Target: SUKH superfamily protein from Cytophagales (possibly one domain of it): MDKTWLEPWGVVSESQKAAIKNQLQAEITLYHPLFEEQLEPIGRSFASDDVLFLREGGKLAVVHLTWSGPGDDEYPLTEFFSTWSEFASKKMALDNLSY
Starting design, a 94-residue minibinder: MKKLEKIIIWRVSAKGSKKYIIDVGELVEEISYELTENGILKISVNDNPKYTFYVDVKLFDEVEISPDGKRVIFFKDTEKESEAVAINFVFKGN

Predicted starting complex, target first:
């Protein structure tokens, strides 16, 4: 099923994917829930620093990248979603209404 | 006006990351971004030469300024290298 994006959310540009992956690795420390996970950036908000990552098993994470240095057990702030539908209804739709 | 505490310059690539900090401690009315005809982005704090950056945007594939103006990221993605350089303007929260 094709994914439908609502502003400010959209696809991650090809020119940014590698840098975003490198930045995530630089921010995730051993104390963070996403430590050592294989993550693929698939979307981002153009109104914030939030990036949507695809996790194993179709699960999703929205990570608020800081672009300022390594994080800790709280940072980068992360929201978890089990499915696209959950992300779409609980995060993207609300962001669309408030942006 | 808010107090700009520091400016963080952050470079990240597949090879690692590097952070450079400039302590400021000044009240700031505005952070301005001005693109010249020559493709030079002038980034300044209260138009103060001490905290002004000149960046040739032609060296990068994309440039993104955050909605609040407190961060700019320069992206470069070539076959030989992939890097991002961020300039963060960090304000004290009072």
């Amino acid at each position: 099923m094709d994914k439908t994006w609502l502003e400010p959310w959209g696809v991650v540009s090809e020119s940014q994917k590698a840098a975003i992956k490198n930045q995530l690795q630089a921010e995730i420390t051993l104390y963070h829930p996403l430590f050592e996970e294989q993550l693929e950036p698939i979307g981002r908000s153009f109104a914030s620093d939030d990036v949507l990552f695809l996790r194993e098993g179709g699960k999703l994470a929205v990570v608020h990248l800081t672009w300022s240095g390594p994080g800790d057990d709280e940072y980068p702030l992360t929201e978890f979603f089990s499915t696209w539908s959950e992300f779409a209804s609980k995060k993207m739709a609300l962001d669309n209404l408030s942006y | 006006m808010k107090k700009l505490e520091k400016i963080i310059i952050w470079r990240v690539s597949a090879k690692g990351s590097k952070k450079y900090i400039i302590d400021v401690g000044e009240l700031v009315e505005e952070i301005s971004y001005e693109l010249t005809e020559n493709g030079i982005l002038k980034i300044s704090v209260n138009d103060n030469p001490k905290y002004t950056f000149y960046v040739d945007v032609k060296l990068f594939d994309e440039v993104e300024i955050s909605p609040d103006g407190k961060r700019v990221i320069f992206f470069k993605d070539t076959e030989k290298e992939s890097e991002a350089v961020a300039i963060n303007f960090v304000f004290k929260g009072n």
Every structure and outcome here is computed, not measured: a change in binding means only that a structure prediction model scores the variant's interface differently.

Problem: The first design carries W10→Y + S13→N, both on the binder's first strand. One mutation trades a large aromatic side chain for a smaller one; the other swaps two small polar residues. Does the interface gain or lose?

Solution: This pair is computed to be unfavorable, so the starting design remains the running best. Binder W10 hydrogen-bonds to target Q23 and lies against Q23, W67, S68, G69 and P70. Y10 keeps all of this except P70. Residue 13 only grazes target N22, as serine or as asparagine. The smaller tyrosine ring probably covers less of the surface, though N13 is not ruled out as a cause.

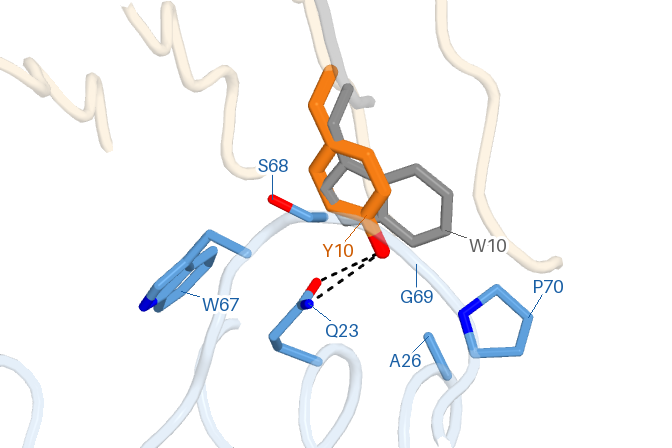
W10→Y beside target residues Q23, A26, W67, S68, G69 and P70, with the old side chain in gray, the new one in orange and the target in blue. Each close-up shows one of several predicted models, with close polar atoms joined by dashes; the text follows the consensus of the predictions, so the two can differ.

Problem: Next come two mutations on strand 8, F75→T + D77→S. Both new side chains are small and carry a hydroxyl. Can this strand do without its aromatic ring and its acid?

Solution: The calculation strongly disfavors the change, and the start stays in place. In the running best, F75 rests on target Q16, A19 and W67, while D77 lies against S15. The variant gives no trustworthy model of the bound state, so its new contacts cannot be read. A likely reason is that threonine is too small and too polar to replace phenylalanine beside W67 and A19; the share due to S77 is unknown.

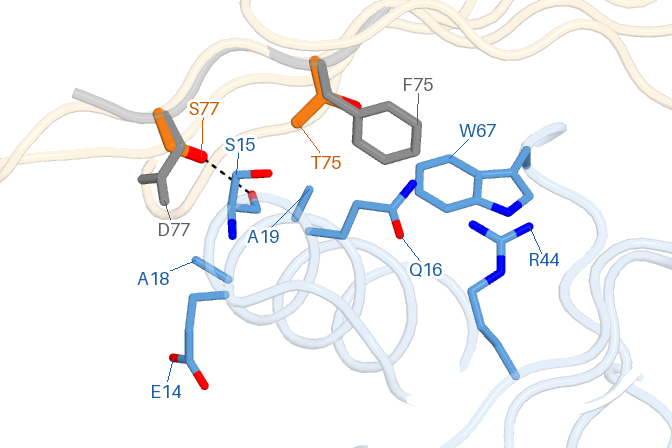
F75→T and D77→S near target residues E14, S15, Q16, A18, A19, R44 and W67.

Problem: I8→M + A14→R tests a longer, more flexible hydrophobic residue on strand 1 and a positive charge in the loop after it. What happens?

Solution: Essentially nothing: the design scores level with the running best, which is kept. I8 has only a slight contact with target S68, and M8 settles firmly against it. Residue 14 stays at the margin of N22 either way. Elsewhere, W10 loses its contact with P70, and K19 loses its hydrogen bond to the backbone of S68. The gain and the losses may simply offset each other.

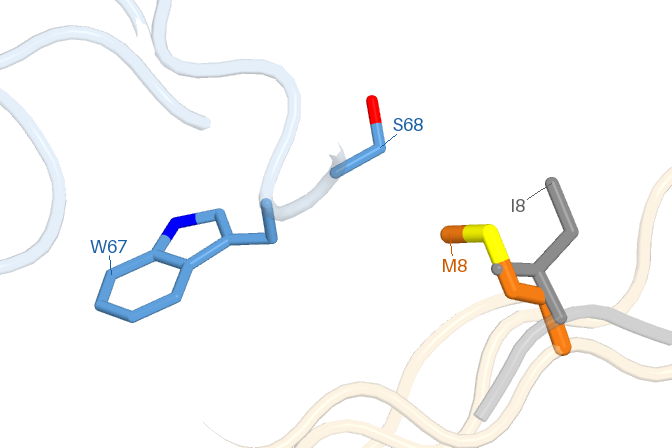
I8→M beside target residues W67 and S68.

Problem: A14→D + E62→K puts an acid in the loop after strand 1 and reverses a charge on strand 7. Does the target accept the reversal?

Solution: A large predicted loss follows, and neither mutation is kept. In the running best, E62 hydrogen-bonds to target S13, S15 and Q16 and also lies against Q16; A14 has only a marginal contact with N22. The variant's bound pose is too uncertain to interpret. Lysine may be poorly placed here because target R44, also positive, is close by, but D14 changes at the same time and could contribute.

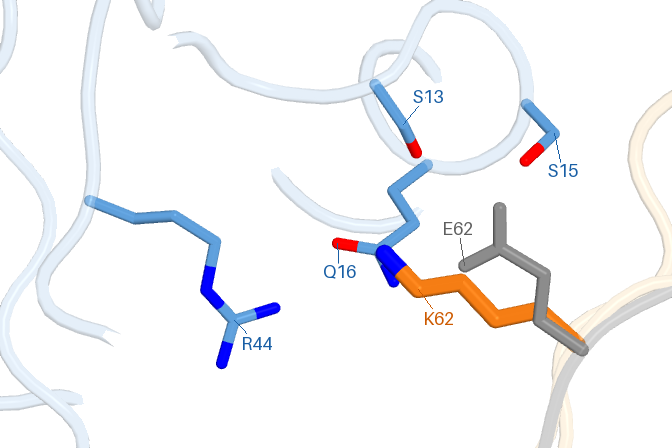
E62→K, laid onto the earlier design's pose, near target residues S13, S15, Q16 and R44.

Problem: E64→D + A86→N shortens an acid on strand 7 while keeping its charge, and places a polar amide on strand 9. Is the charge at 64 enough?

Solution: The pair is predicted to destabilize the complex severely, so the running best is unchanged. There, E64 forms a salt bridge with target R44 and a hydrogen bond to Q16, while A86 lightly touches W67. No reliable pose shows what replaces these contacts. The shorter aspartate may not reach its partners as well, but N86 sits near W67 and may share the blame.

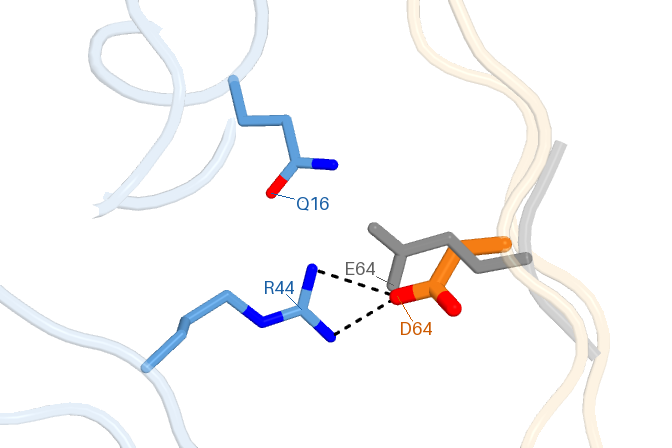
E64→D near target residues Q16 and R44.

Problem: F75→Y + E83→K returns to position 75, this time keeping an aromatic ring and adding only a hydroxyl. On strand 9, a negative charge becomes positive. Is the ring sufficient?

Solution: No; this design scores far below the running best and is dropped. F75 covers target Q16, A19 and W67, and E83 makes slight contact with A19. Once more the model is not sure enough to describe the new contacts. The added hydroxyl may sit badly in a largely nonpolar spot, which would also fit the result with threonine, yet K83 is not separated from it.

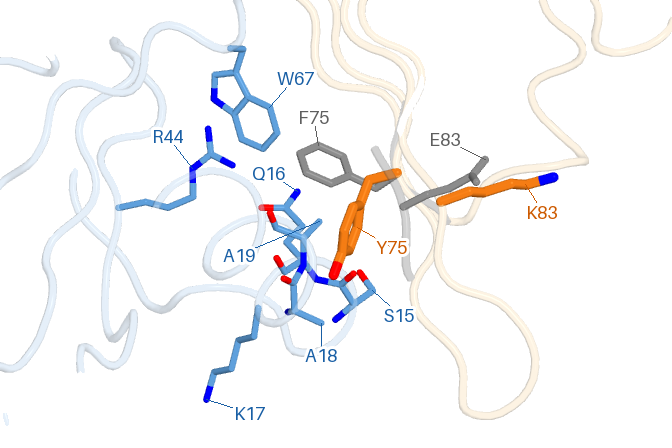
F75→Y and E83→K, laid onto the earlier design's pose, near target residues S15, Q16, K17, A18, A19, R44 and W67.

Problem: E62→D + E64→M shortens one strand 7 acid and replaces the other with a long, uncharged side chain. Does the interface need both glutamates?

Solution: Apparently not, since the calculation finds almost no change; the running best still stands. D62 keeps the hydrogen bond to target Q16 but loses those to S13 and S15. M64 gives up its salt bridge with R44 and its bond to Q16, and lies against R44 instead. Methionine is about as long as glutamate, so contact along the arginine may partly make up for the lost charge pair.

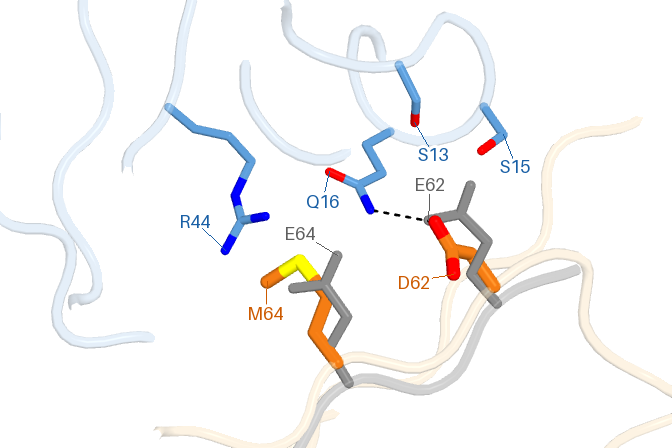
E62→D and E64→M near target residues S13, S15, Q16 and R44.

Problem: E62→D + I73→L keeps the shorter acid on strand 7, leaves E64 alone, and exchanges one hydrophobic residue for another of the same size on strand 8. Does so mild a change matter?

Solution: It is computed to be favorable, and both mutations are carried forward in the new running best. The contacts do not explain why. D62 now only skirts target Q16, where E62 had bonds to S13, S15 and Q16, and L73 rests on W67 just as I73 did. Because D62 brings no gain when paired with M64, L73 may be helping, but no design tests it alone.

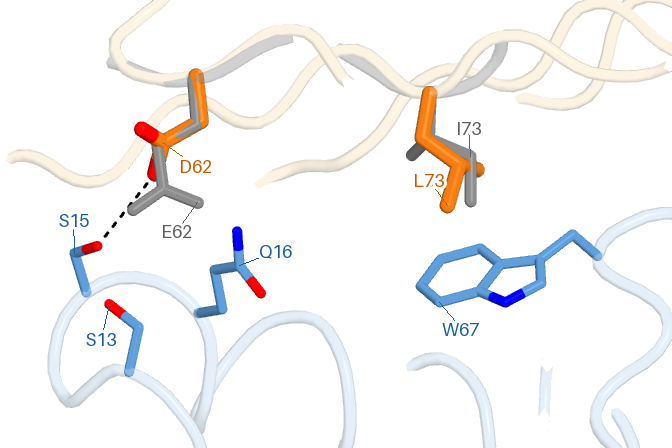
E62→D and I73→L near target residues S13, S15, Q16 and W67.

Problem: V12→T + E29→D makes a strand 1 residue more polar at nearly the same size, and shortens an acid in a loop. Is a hydrophobic residue required at 12?

Solution: The design scores about even with the running best, which is retained. V12 lies against target N22 and Q23; T12 gives up that packing for a hydrogen bond to Q23. Residue 29 has no lasting contact with the target before or after. A polar bond in place of hydrophobic contact looks like a fair trade next to two polar target residues.

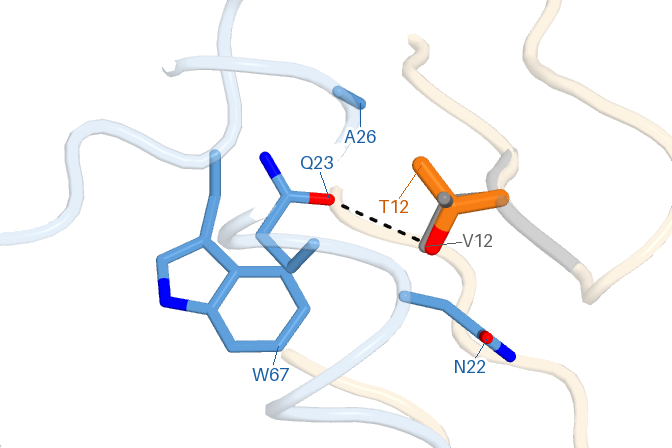
V12→T near target residues N22, Q23, A26 and W67.

Problem: L73→Y + D77→Y places two large aromatic residues on strand 8. Do bigger side chains bring better binding?

Solution: They are strongly disfavored by the calculation, and L73 and D77 stay. Yet the contacts look richer. Y73 still rests on target W67 and adds a hydrogen bond to D49, and Y77 touches Q16 as well as S15. S82 gains contact with A19, and A86 with W67; only F75 loses its hold on Q16. These contacts do not account for the large loss, although two bulky rings may strain the fit.

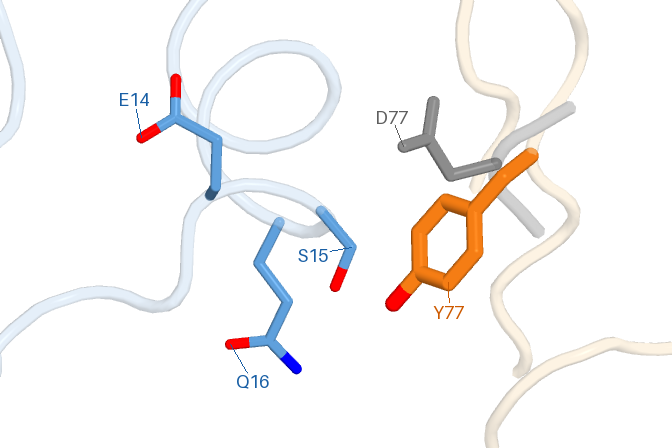
D77→Y near target residues E14, S15 and Q16.

Problem: D62→W + D77→S removes two acids, one for a large aromatic residue on strand 7 and one for a small polar residue on strand 8. Can bulk replace charge?

Solution: This is a predicted loss, plain but not among the largest, and the running best is kept. W62 lies firmly against target Q16, which D62 only skirts. S77 nearly loses the contact that D77 has with S15, and E64 loses its hydrogen bond to Q16. The polar surface here may favor a small acid over a large ring, though the two mutations cannot be told apart.

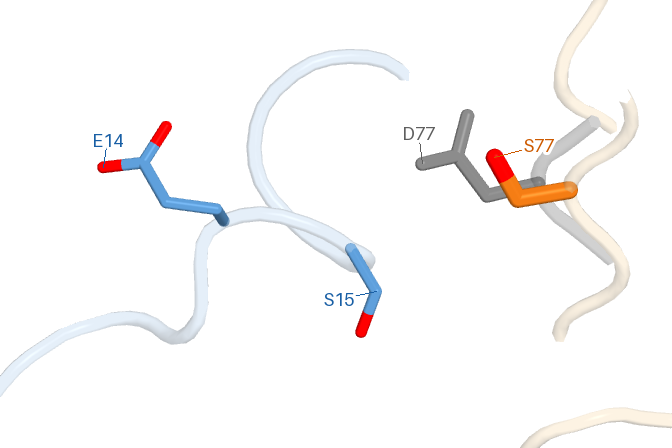
D77→S near target residues E14 and S15.

Problem: D77→T + A86→L tries a different uncharged residue at 77 and a larger hydrophobic one on strand 9. Does extra grease near W67 help?

Solution: The complex is predicted to be heavily destabilized, and neither mutation is adopted. D77 contacts target S15, and A86 lightly touches W67. The variant has no dependable pose, so its contacts stay unknown. Leucine may be too large for the space beside W67, but the loss of the acid at 77 is an equally open explanation.

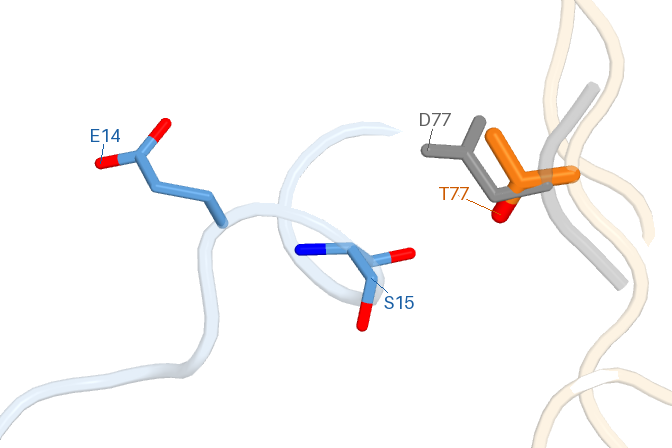
D77→T, laid onto the earlier design's pose, near target residues E14 and S15.

Problem: V12→Q + S13→N places two amides side by side on strand 1. Threonine is tolerated at 12; is the longer glutamine?

Solution: The pair scores far below the running best, which does not change. V12 lies against target N22 and Q23, and S13 just reaches N22. What the amides do is unclear, because the predicted complex is unreliable. Glutamine is bulkier than valine or threonine, so size may matter more than polarity at 12. N13 also appears in the unfavorable design with Y10, and its own effect remains unresolved.

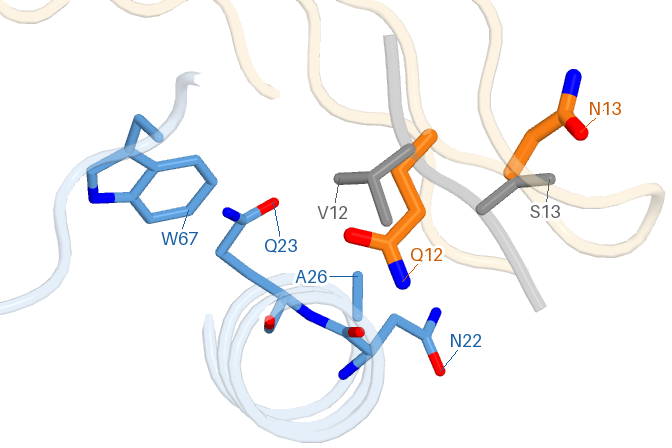
V12→Q and S13→N, laid onto the earlier design's pose, near target residues N22, Q23, A26 and W67.

Problem: S66→R + K76→L puts a long positive side chain in the loop before strand 8 and turns a strand 8 lysine into a hydrophobic residue. Can a residue with no contacts be made useful?

Solution: The design is favored by the calculation and becomes the running best, with both mutations carried forward. S66 has no lasting contact, whereas R66 forms a salt bridge with target D49 and hydrogen bonds to the backbone of S45 and S48. It also lies close to R44, a like charge that should count against it. Pairing with D49 probably outweighs that. Residue 76 touches nothing in either form, so any effect of L76 is not visible.

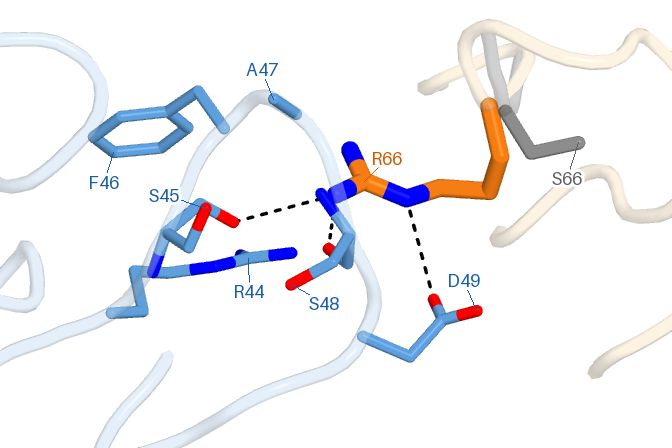
S66→R near target residues R44, S45, F46, A47, S48 and D49.

Problem: E83→K + A86→G changes two strand 9 residues at the edge of the contact area. One reverses a charge; the other removes the side chain's only carbon. Is the edge forgiving?

Solution: Not in this calculation, which finds the pair strongly unfavorable; E83 and A86 remain. K83 grazes target A19 just as E83 does. G86 loses the light touch on W67, and K19 loses its hydrogen bond to the backbone of S68. That bond also disappears in the neutral design with M8 and R14, so it hardly explains a large loss. Glycine may loosen the strand, but the contacts leave the matter open.

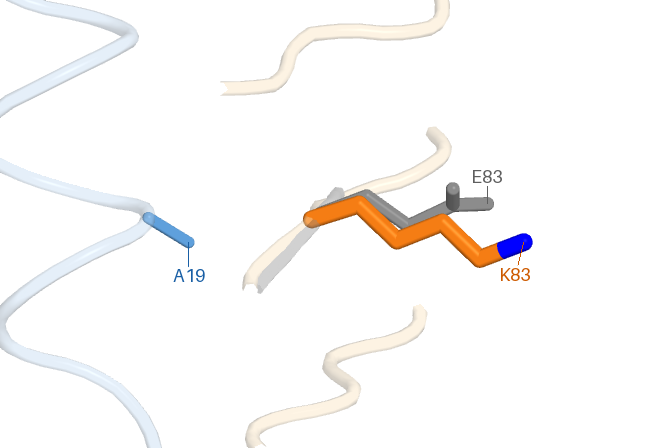
E83→K near target residue A19.

Problem: R66→Q + D77→L takes the charge from the loop arginine while keeping a polar side chain, and replaces the strand 8 acid with a hydrophobic residue. Is hydrogen bonding enough at 66?

Solution: The result is a large predicted loss, so R66 and D77 are retained. Q66 keeps a hydrogen bond to target D49 but loses the salt bridge and the bonds to the backbone of S45 and S48. L77 still lies against S15, and D62 loses its hydrogen bond to Q16. Losing the charge opposite D49 is a plausible cause, with L77 as a possible partner in it.

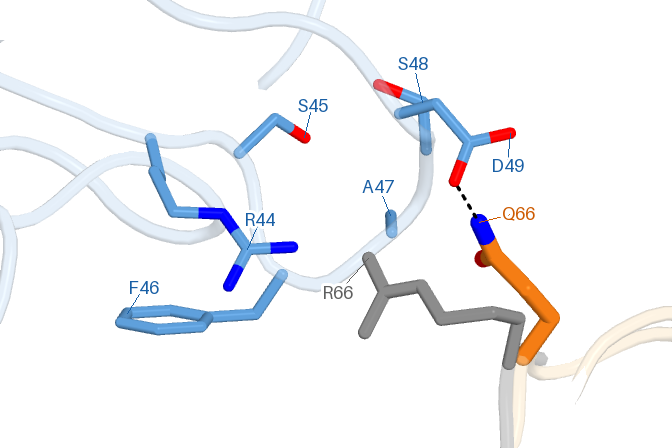
R66→Q near target residues R44, S45, F46, A47, S48 and D49.

Problem: K3→L + D23→P changes two residues away from the target, a charge to a hydrophobic residue on strand 1 and an acid to a rigid proline on strand 2. Can mutations outside the interface matter?

Solution: Yes, they are predicted to stabilize the complex, and both join the running best. Neither position touches the target before or after. Around them, W10 gains contact with target A26 and E27, and V12 with A26, while W10 loses its hydrogen bond to Q23. The mutations may act indirectly by shifting strand 1, but how they do so is not shown.

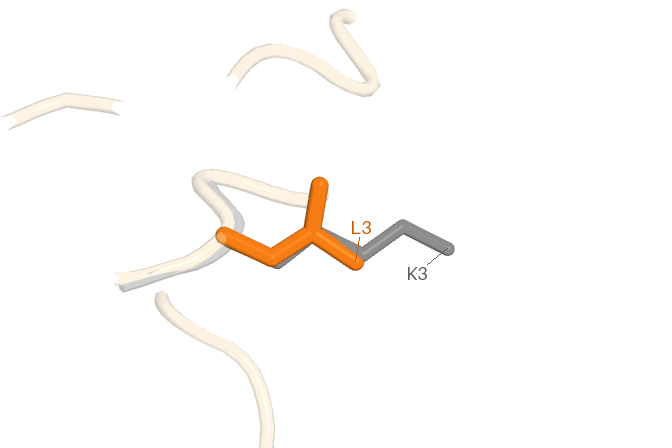
K3→L, with no target residue close enough to be drawn.

The last running best is the overall best, computed to be far more favorable than the start. It carries K3→L, D23→P, E62→D, S66→R, I73→L and K76→L: MKLLEKIIIWRVSAKGSKKYIIPVGELVEEISYELTENGILKISVNDNPKYTFYVDVKLFDDVEIRPDGKRVLFFLDTEKESEAVAINFVFKGN

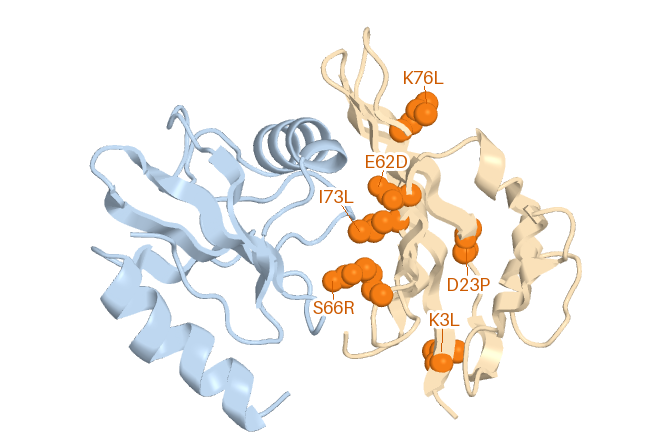
The whole final complex, with the target in pale blue, the binder in pale orange and the side chains that differ from the start as orange spheres.

Problem: What does this target want from a binder?

Solution: The predictions favor a hydrophobic center around target W67, ringed by charged and polar contacts. At 10, they favor tryptophan, which spans Q23 to P70; its hydrogen bond to Q23 seems dispensable. At 12, a small side chain suits, valine or threonine, while glutamine appears only in a poor pair. At 75, phenylalanine is the safest choice, since both replacements come with large losses, though never alone. At 73, leucine or isoleucine fits against W67.

Around this center, R66 and R71 both pair with target D49, and keeping the positive charge at 66 looks worthwhile. At 62, a short acid is acceptable, while lysine and tryptophan occur only in unfavorable pairs. At 64, glutamate pairs with R44; methionine is tolerated, but aspartate is doubtful. Aspartate at 77 is best left alone, as serine, threonine, tyrosine and leucine all appear in losing designs. The same caution covers alanine at 86, where asparagine, leucine and glycine fare no better. Because these mutations come in pairs, each warning is a lead, not a proof. What to avoid, then, is extra bulk on strand 8, lost charge opposite D49, and the assumption that more contacts mean a better predicted complex.